Substitutions in a minibinder against a GNAT family acetyltransferase

The binder covers a surface made mostly of beta strands on its target, a GNAT family acetyltransferase from Bacillales. Tyrosines and aliphatic side chains make up much of this surface, alongside a few charged groups.

Target sequence: MEIYFSPEIINPESQILNVVDQNQKAVGYLAIIFTEKKAYVYGHLEDEGVREDFKDLITPYLQGIAKSKTNLELYSYIATGGKN

Starting binder, 93 residues: MSLEKVSMDELLKAVEEGKEEVYVYRDKEYPNFALVFQTVKDGLNIYIADKNGKKLVQFFITKEVLRRGRLSTSFLIGLGKMIIKDLEEEANQ

Modelled complex:
Amino acid sequence: MEIYFSPEIINPESQILNVVDQNQKAVGYLAIIFTEKKAYVYGHLEDEGVREDFKDLITPYLQGIAKSKTNLELYSYIATGGKN
Amino acid sequence: MSLEKVSMDELLKAVEEGKEEVYVYRDKEYPNFALVFQTVKDGLNIYIADKNGKKLVQFFITKEVLRRGRLSTSFLIGLGKMIIKDLEEEANQ
Repeated sequence: MEIYFSPEIINPESQILNVVDQNQKAVGYLAIIFTEKKAYVYGHLEDEGVREDFKDLITPYLQGIAKSKTNLELYSYIATGGKN
Repeated sequence: MSLEKVSMDELLKAVEEGKEEVYVYRDKEYPNFALVFQTVKDGLNIYIADKNGKKLVQFFITKEVLRRGRLSTSFLIGLGKMIIKDLEEEANQ
């Protein structure tokens, strides 16, 4: 399944991104909050079936952030379903 | 008012009306920190505070982003809980 970022917020210290399919239908969300030493990465999937595609999308994005902001400790969690 | 029961529509209404309202979430498992949503004229200020009221982690959602209707309080609470858990673990070191 092809999925893409659709940004809501991009700031130096915070990002909130929708994750959408080819038809712009939401499949999940990604939030990243930066402090001096950490990046808190929180993901939410609408459906567990897209988890592997979601990971494939966000992994290179997070690796790029880690390269540009050296020595950040990434703390990540991905939730699926439940309350929204 | 409890943060867990407030909707994004209610937060947006307060922002549109220029009302400064404060909603607090406290988790008994993580007693040293609170998640706070504060409405202001230009949007929603979200922060985590320690027991002394010091703001440790803060971000802002503009009125324009709130109006898009794509965010939920449950998503933002989930994000806040994740950060609180990490901060609590550091405080116990």

At the start, the binder's third helix lays Phe75, Leu79, Met82 and Ile83 across the target strands, while its Asp86 and Glu90 pair with target Lys38. Binder Arg68 and Arg70 pair with target Glu8. All structures and outcomes here are computed predictions, untested by experiment.

Each round alters the working design, the highest-ranked binder so far, and substitutions are kept only if the variant ranks higher. Residues belong to the binder unless marked as the target's.

Round 1. In helix 3, Phe75 rests on target Tyr29, Ala31, Tyr42 and His44, and Ile83 on target Ile33 and Tyr40. What does p.Phe75Ile/p.Ile83Met do?

Result: The modelled interaction gets much weaker. Met83 keeps the same partners, but Ile75 no longer reaches target Ala31, and Arg70 loses its salt bridge. Isoleucine may cover this patch less well than a broad ring.

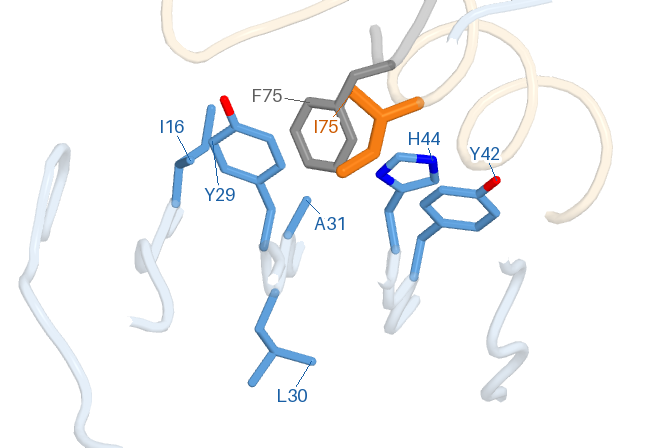
Close-up of p.Phe75Ile, with the old side chain gray, the new one orange, and target residues including Tyr29, Tyr42 and His44 blue. These views use one predicted model apiece and draw its polar contacts as dashes; the discussion ignores those that don't recur across predictions.

Round 2. Loop residue Ser72 grazes target Asn84, while Met82 in helix 3 lies against target Tyr40, Val41, Tyr42, Tyr75, Ser76 and Tyr77. How does p.Ser72His/p.Met82Lys fare?

Result: It ranks far lower, and the binder cannot be placed reliably. One plausible cause is the cost of burying lysine's charge among aromatic rings.

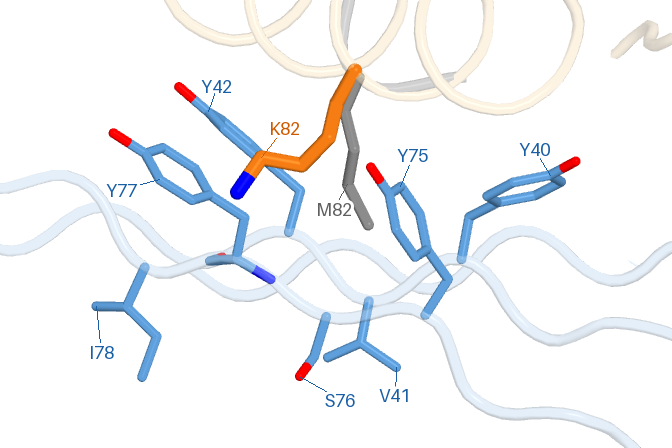
The p.Met82Lys variant overlaid on the earlier pose, near target Tyr40, Tyr42 and Tyr77.

Round 3. Leu76 and Leu87, both in helix 3, only brush target Ile16 and Tyr40, respectively. What follows from p.Leu76Asn/p.Leu87Phe?

Result: The pair is predicted to be strongly deleterious, leaving no dependable bound model. Such light contacts do not explain this, though asparagine, a poor helix former, might unsettle the binder's fold.

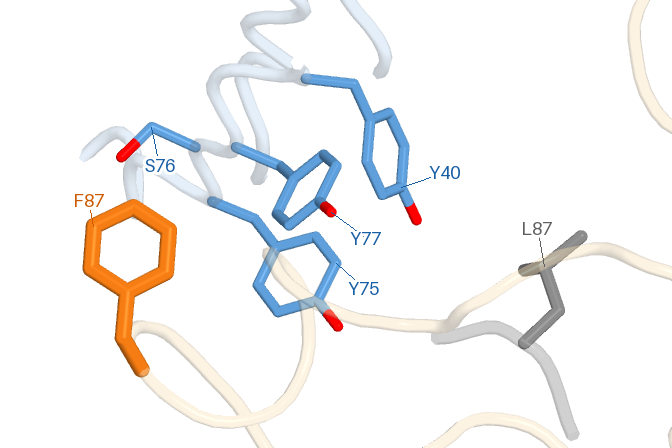
The p.Leu87Phe variant superimposed on the earlier pose, beside target Tyr40 and Tyr75.

Round 4. Ser72 sits at the fringe of target Asn84, and Ala91 in helix 3 has no lasting target contact. What is the effect of p.Ser72Thr/p.Ala91Leu?

Result: It is predicted to improve binding, and both substitutions enter the working design. Thr72 packs against target Asn84 and hydrogen-bonds to its backbone. Val57 gains contact with target Thr35, although Arg70 loses its salt bridge. Threonine's branching may steady the loop, but Leu91 could also contribute.

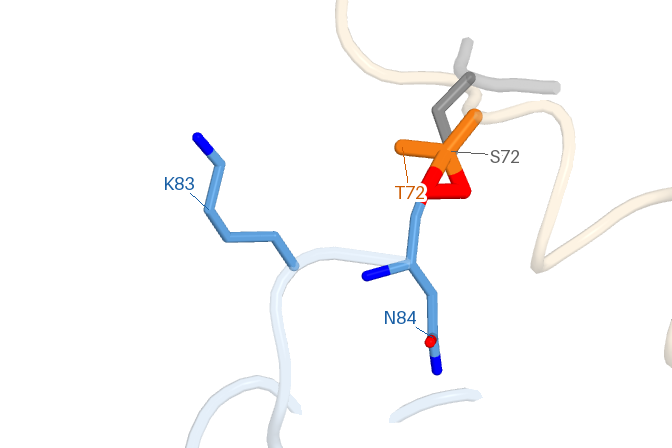
The p.Ser72Thr site with target Lys83 and Asn84.

Round 5. Met82 sits among target Tyr40, Tyr42 and Tyr75, and its neighbour Ile83 meets target Ile33 and Tyr40. Where does p.Met82Lys/p.Ile83Val rank?

Result: Far below the working design, with no trustworthy placement. Lys82 again accompanies an unresolved complex, suggesting that charge suits this site poorly, though the shorter Val83 may add to the loss.

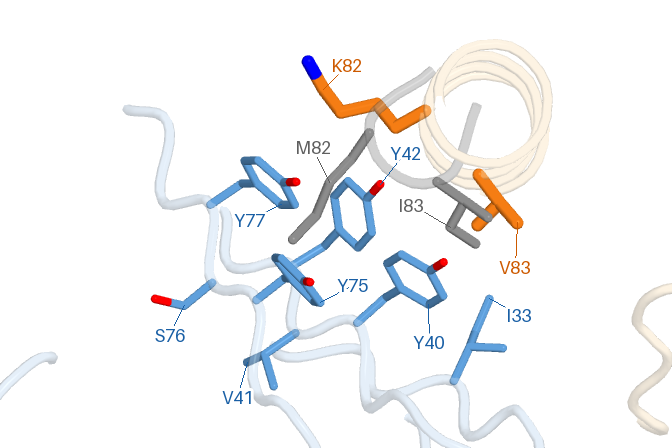
The p.Met82Lys/p.Ile83Val sites with target Ile33, Tyr40 and Tyr42.

Round 6. Phe75 covers target Ala31 and the nearby rings, and Leu79, a helical turn along, touches target Ile33 and Tyr42. What happens with p.Phe75Tyr/p.Leu79Met?

Result: Predicted binding is severely impaired, and the binder's position becomes uncertain. Both changes are conservative, but a snug nonpolar site may not accommodate an added hydroxyl or a longer chain.

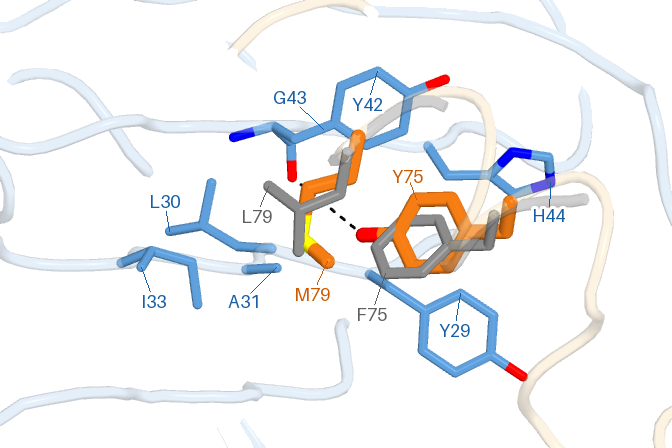
The p.Phe75Tyr/p.Leu79Met sites with target Tyr29, Ala31, Ile33 and Tyr42.

Round 7. Thr72 hydrogen-bonds to the backbone of target Asn84, and Gly78 in helix 3 skims target Tyr42. How does p.Thr72Ser/p.Gly78Ala compare?

Result: It ranks much lower. Ser72 has no stable target contact, Ala78 presses on target Tyr42, and contacts made by Val57, Ile61 and Arg70 disappear, though Arg70 regains its salt bridge. The loop may loosen, or the new methyl may nudge the helix outward.

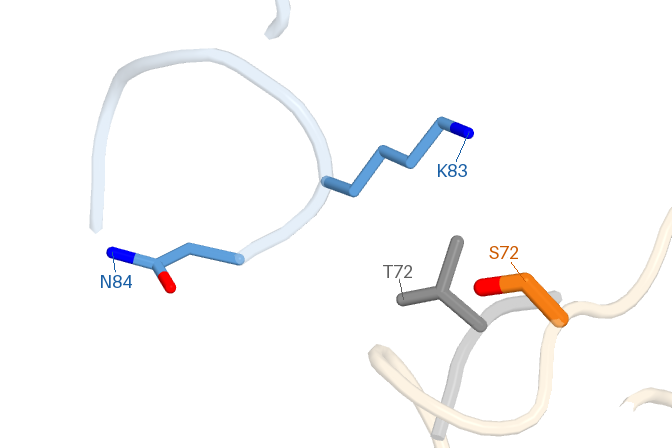
The p.Thr72Ser site beside target Lys83 and Asn84.

Round 8. Ser74, early in helix 3, touches target Asn84, while Met82 occupies the target's tyrosine cluster. What comes of p.Ser74Pro/p.Met82Gly?

Result: The modelled interaction weakens greatly and the binder shifts. Pro74 still touches target Asn84, but Gly82 keeps none of methionine's contacts. An emptied site is a likely cause, and glycine may also destabilize the helix.

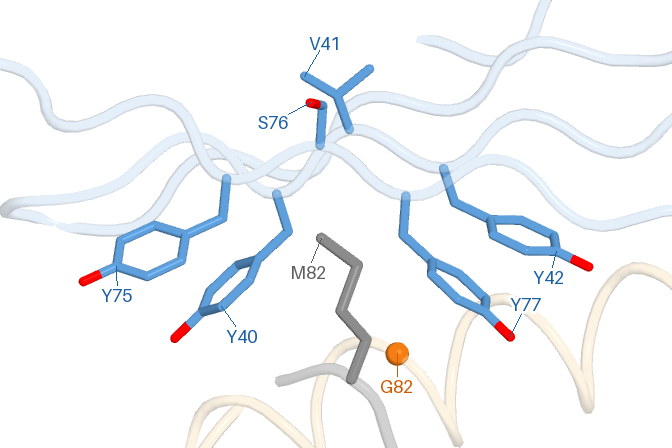
The p.Met82Gly site with target Tyr40, Tyr42, Tyr75 and Tyr77.

Round 9. Leu76 now lacks a consistent target partner, and Gly78 lies just within reach of target Tyr42. What does p.Leu76Phe/p.Gly78Ala bring?

Result: It is predicted to be highly deleterious. Phe76 reaches target Ile16 and Ala78 meets target Tyr42, but Ile61, Val65 and Arg70 each lose a contact. Added bulk may displace existing packing, and the echo of round 7 casts suspicion on Ala78.

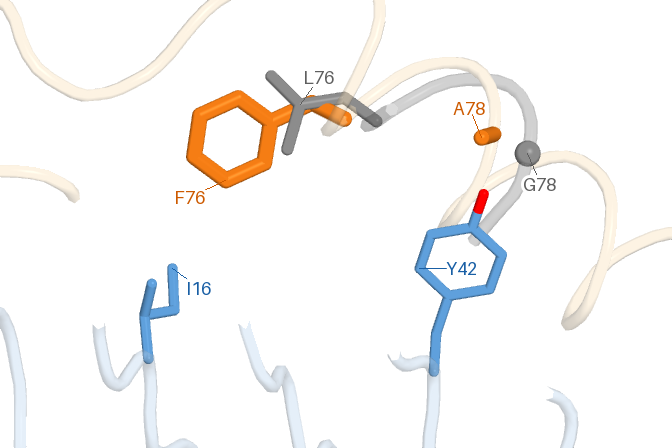
The p.Leu76Phe/p.Gly78Ala sites with target Ile16 and Tyr42.

Round 10. Ile61 in strand 4 contacts target Ile16, and Val65 in helix 2 contacts target Glu8 and Ile9. How does p.Ile61Leu/p.Val65Arg perform?

Result: It ranks far lower, despite a salt bridge from Arg65 to target Glu8. Leu61 only grazes target Ile9 and Ile16. An extra charge pair may not repay the loss of closely fitted nonpolar packing.

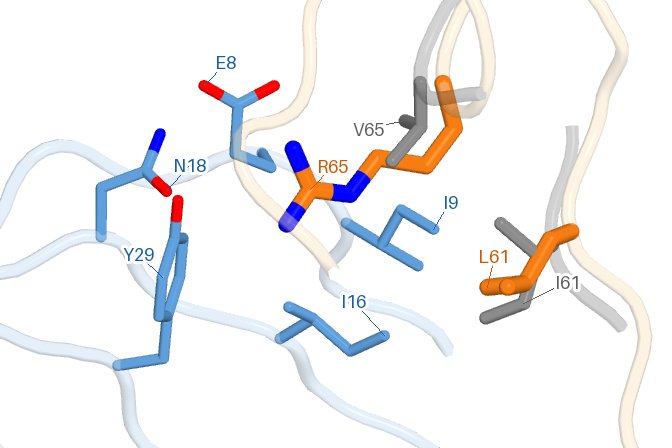
The p.Ile61Leu/p.Val65Arg sites with target Glu8, Ile9 and Ile16.

Round 11. Loop residue Arg70 lies along target Asn18 and Tyr29, and Ile83 against target Ile33 and Tyr40. What is predicted for p.Arg70Ile/p.Ile83Tyr?

Result: Modelled binding is much weaker, with no reliable arrangement of the two chains. Isoleucine may lack arginine's reach, or tyrosine may overfill its site.

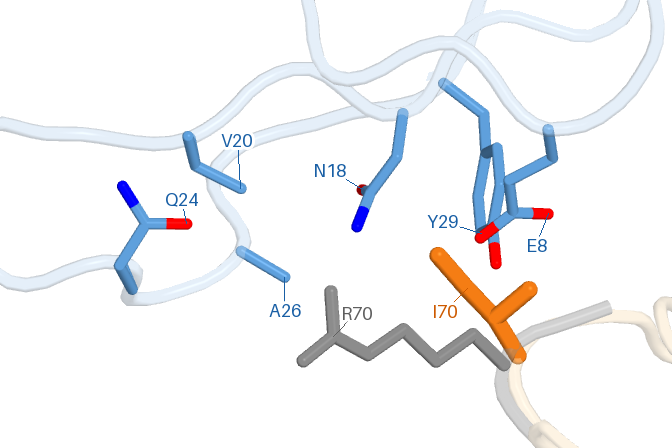
The p.Arg70Ile variant placed on the earlier pose, near target Glu8, Asn18 and Tyr29.

Round 12. Arg68 in helix 2 forms a salt bridge with target Glu8, and loop residue Leu71 touches target Tyr29. What does p.Arg68Glu/p.Leu71Ile do?

Result: It is predicted to impair binding. Glu68 puts a negative charge beside target Glu8, and Ile71 switches to target Ile16. Replacing attraction with repulsion probably contributes.

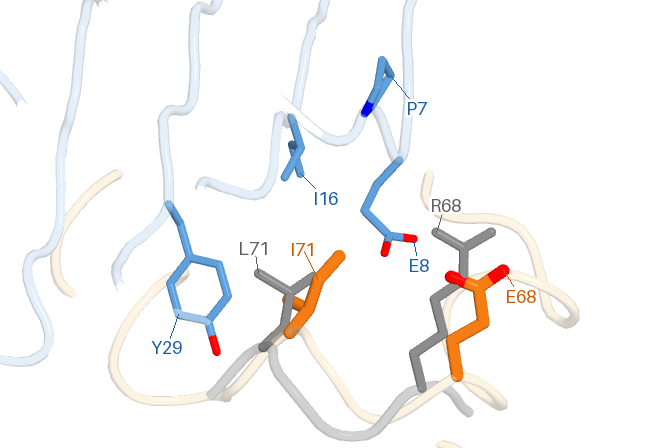
The p.Arg68Glu/p.Leu71Ile sites with target Glu8, Ile16 and Tyr29.

Round 13. Ile61 rests on target Ile16, while Asp86 in helix 3 pairs with target Lys38 and hydrogen-bonds to target Tyr40. How does p.Ile61Glu/p.Asp86Pro fare?

Result: It ranks lower, and the binder settles in a different position. Glu61 has no lasting target contact, and Pro86 touches target Lys38 and Tyr75 without aspartate's polar bonds. Those losses likely matter, and proline may also distort the helix.

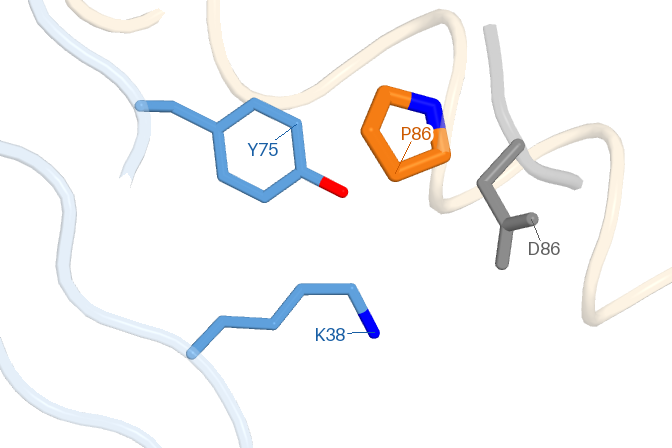
The p.Asp86Pro site with target Lys38 and Tyr75, the old binder overlaid on the new pose.

Round 14. Ile46 in strand 3 makes no regular contact with the target, and Gln58 in strand 4 brushes target Glu13. What follows from p.Ile46Val/p.Gln58Lys?

Result: The pair is predicted to be beneficial and joins the working design. The contacts do not explain why: Val46 gains none, and Lys58 still only brushes target Glu13. Longer-range attraction to that glutamate or altered internal packing might help. Thr72 loses its contacts with target Asn84, so these appear dispensable.

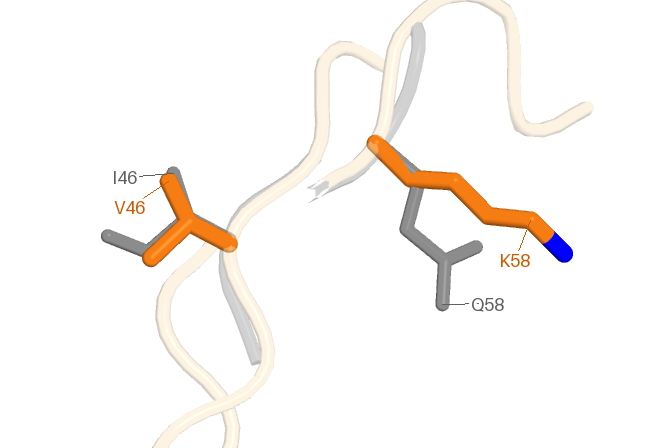
The p.Ile46Val/p.Gln58Lys sites, with no target residue near enough to draw.

Round 15. Arg70 now hydrogen-bonds to target Asn18 and leans on target Tyr29, while Asp86 makes polar bonds to target Lys38, Tyr40 and Tyr75. Where does p.Arg70Lys/p.Asp86Ile rank?

Result: Much lower. Lys70 makes only a backbone hydrogen bond to target Tyr29, and Ile86 lies against target Tyr40 and Tyr77. Nonpolar contact seemingly cannot replace the lost side-chain bonds.

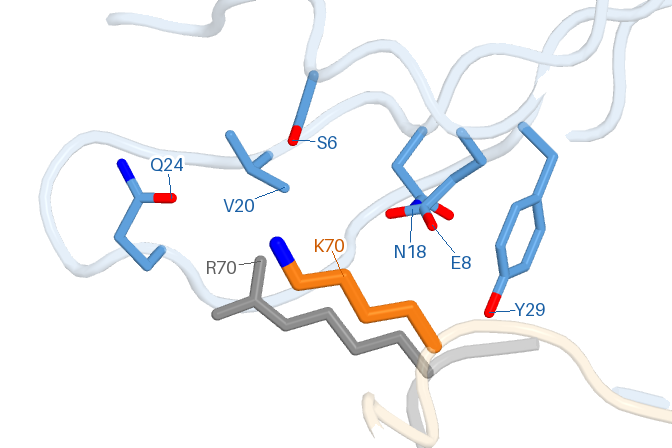
The p.Arg70Lys site near target Asn18 and Tyr29, the old binder superimposed on the new pose.

Round 16. Arg70 engages target Asn18 and Tyr29, and Glu90 in helix 3 pairs with target Lys38. What is the effect of p.Arg70Leu/p.Glu90Arg?

Result: The modelled interaction becomes far weaker. Leu70 touches target Asn18 without hydrogen-bonding to it. Arg90 finds a salt bridge with target Glu73 but sits near the positive target Lys38. Repulsion and the lost bonds may outweigh the new pairing.

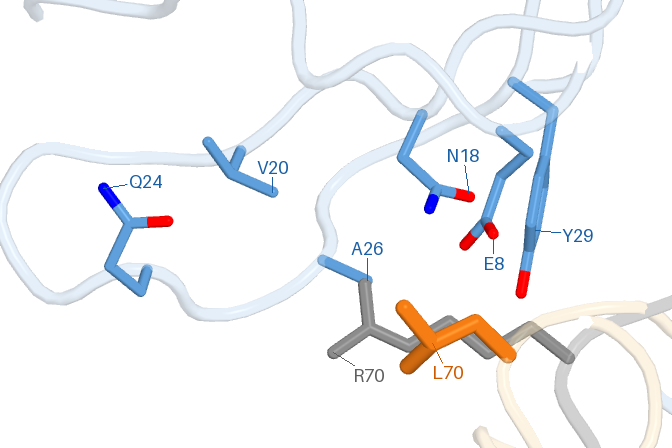
The p.Arg70Leu site with target Glu8, Asn18 and Tyr29.

Round 17. Thr62 in strand 4 lightly meets target Ile9, and Leu71 rests on target Tyr29. How does p.Thr62Tyr/p.Leu71Tyr compare?

Result: It is predicted to be deleterious. Tyr62 finds no stable target partner, while Tyr71 spans target Ile16 and Tyr29. That ring may crowd its neighbours, since Arg70 loses its bond to target Asn18, and Val65 and Arg68 stop packing against target Glu8.

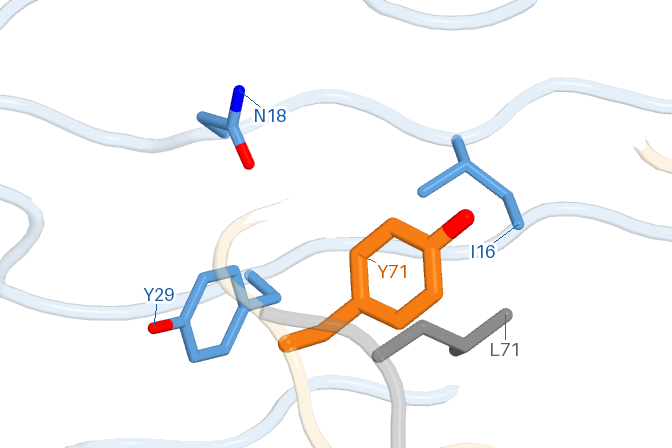
The p.Leu71Tyr site with target Ile16, Asn18 and Tyr29.

Round 18. Val65 touches target Glu8 and Ile9, and Arg70 reaches target Asn18 and Tyr29. What happens with p.Val65Phe/p.Arg70Val?

Result: Predicted binding falls sharply. Phe65 adds contact with target Ile16, but Val70 offers only a backbone hydrogen bond to target Tyr29, and Met82 loses target Tyr75 and Ser76. Every variant replacing Arg70 ranks far lower, which implicates its long polar side chain, although it never changes alone.

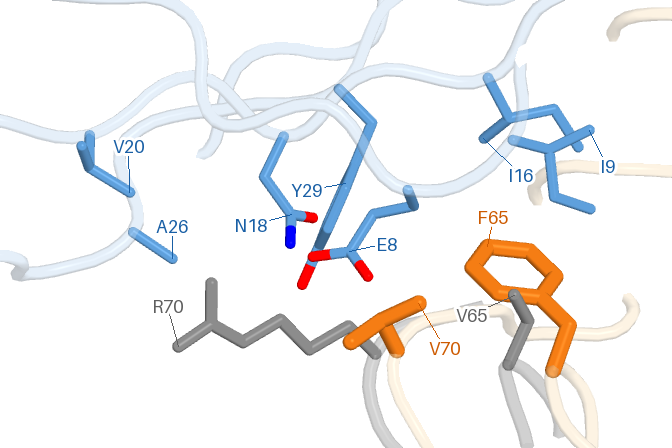
The p.Val65Phe/p.Arg70Val sites with target Glu8, Ile9, Ile16, Asn18 and Tyr29.

The best design overall comes from round 14. It carries p.Ile46Val/p.Gln58Lys/p.Ser72Thr/p.Ala91Leu, ranks far above the start and has a confidently predicted interface.

Final sequence: MSLEKVSMDELLKAVEEGKEEVYVYRDKEYPNFALVFQTVKDGLNVYIADKNGKKLVKFFITKEVLRRGRLTTSFLIGLGKMIIKDLEEELNQ

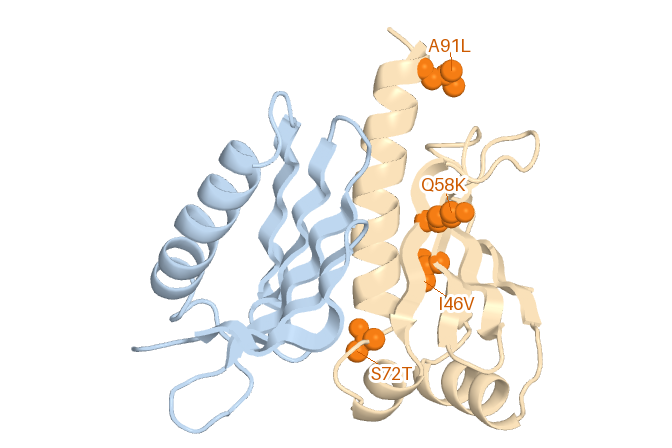
The whole final complex, with the target pale blue, the binder pale orange, and side chains that differ from the start as orange spheres.

What does this target want from a binder? Because substitutions come in pairs, lessons about single positions are inferences. The predictions favor a closely fitted nonpolar face on helix 3: phenylalanine at 75 over target Ala31 and its surrounding rings, methionine at 82 among the target tyrosines, aliphatic residues at 79 and 83 against target Ile33, and probably glycine at 78. Val57, Phe59, Ile61, Val65 and Leu71 extend this packing.

Around it, they favor acidic residues at 86 and 90 for target Lys38, a positive charge at 68 for target Glu8, and arginine at 70 for target Asn18 and Tyr29. They disfavor lysine or a cavity at 82, reversed charges at the salt bridges, and extra bulk that gains a contact at the expense of others. Both predicted gains come from changes at the rim of the interface or away from it, leaving its central side chains intact.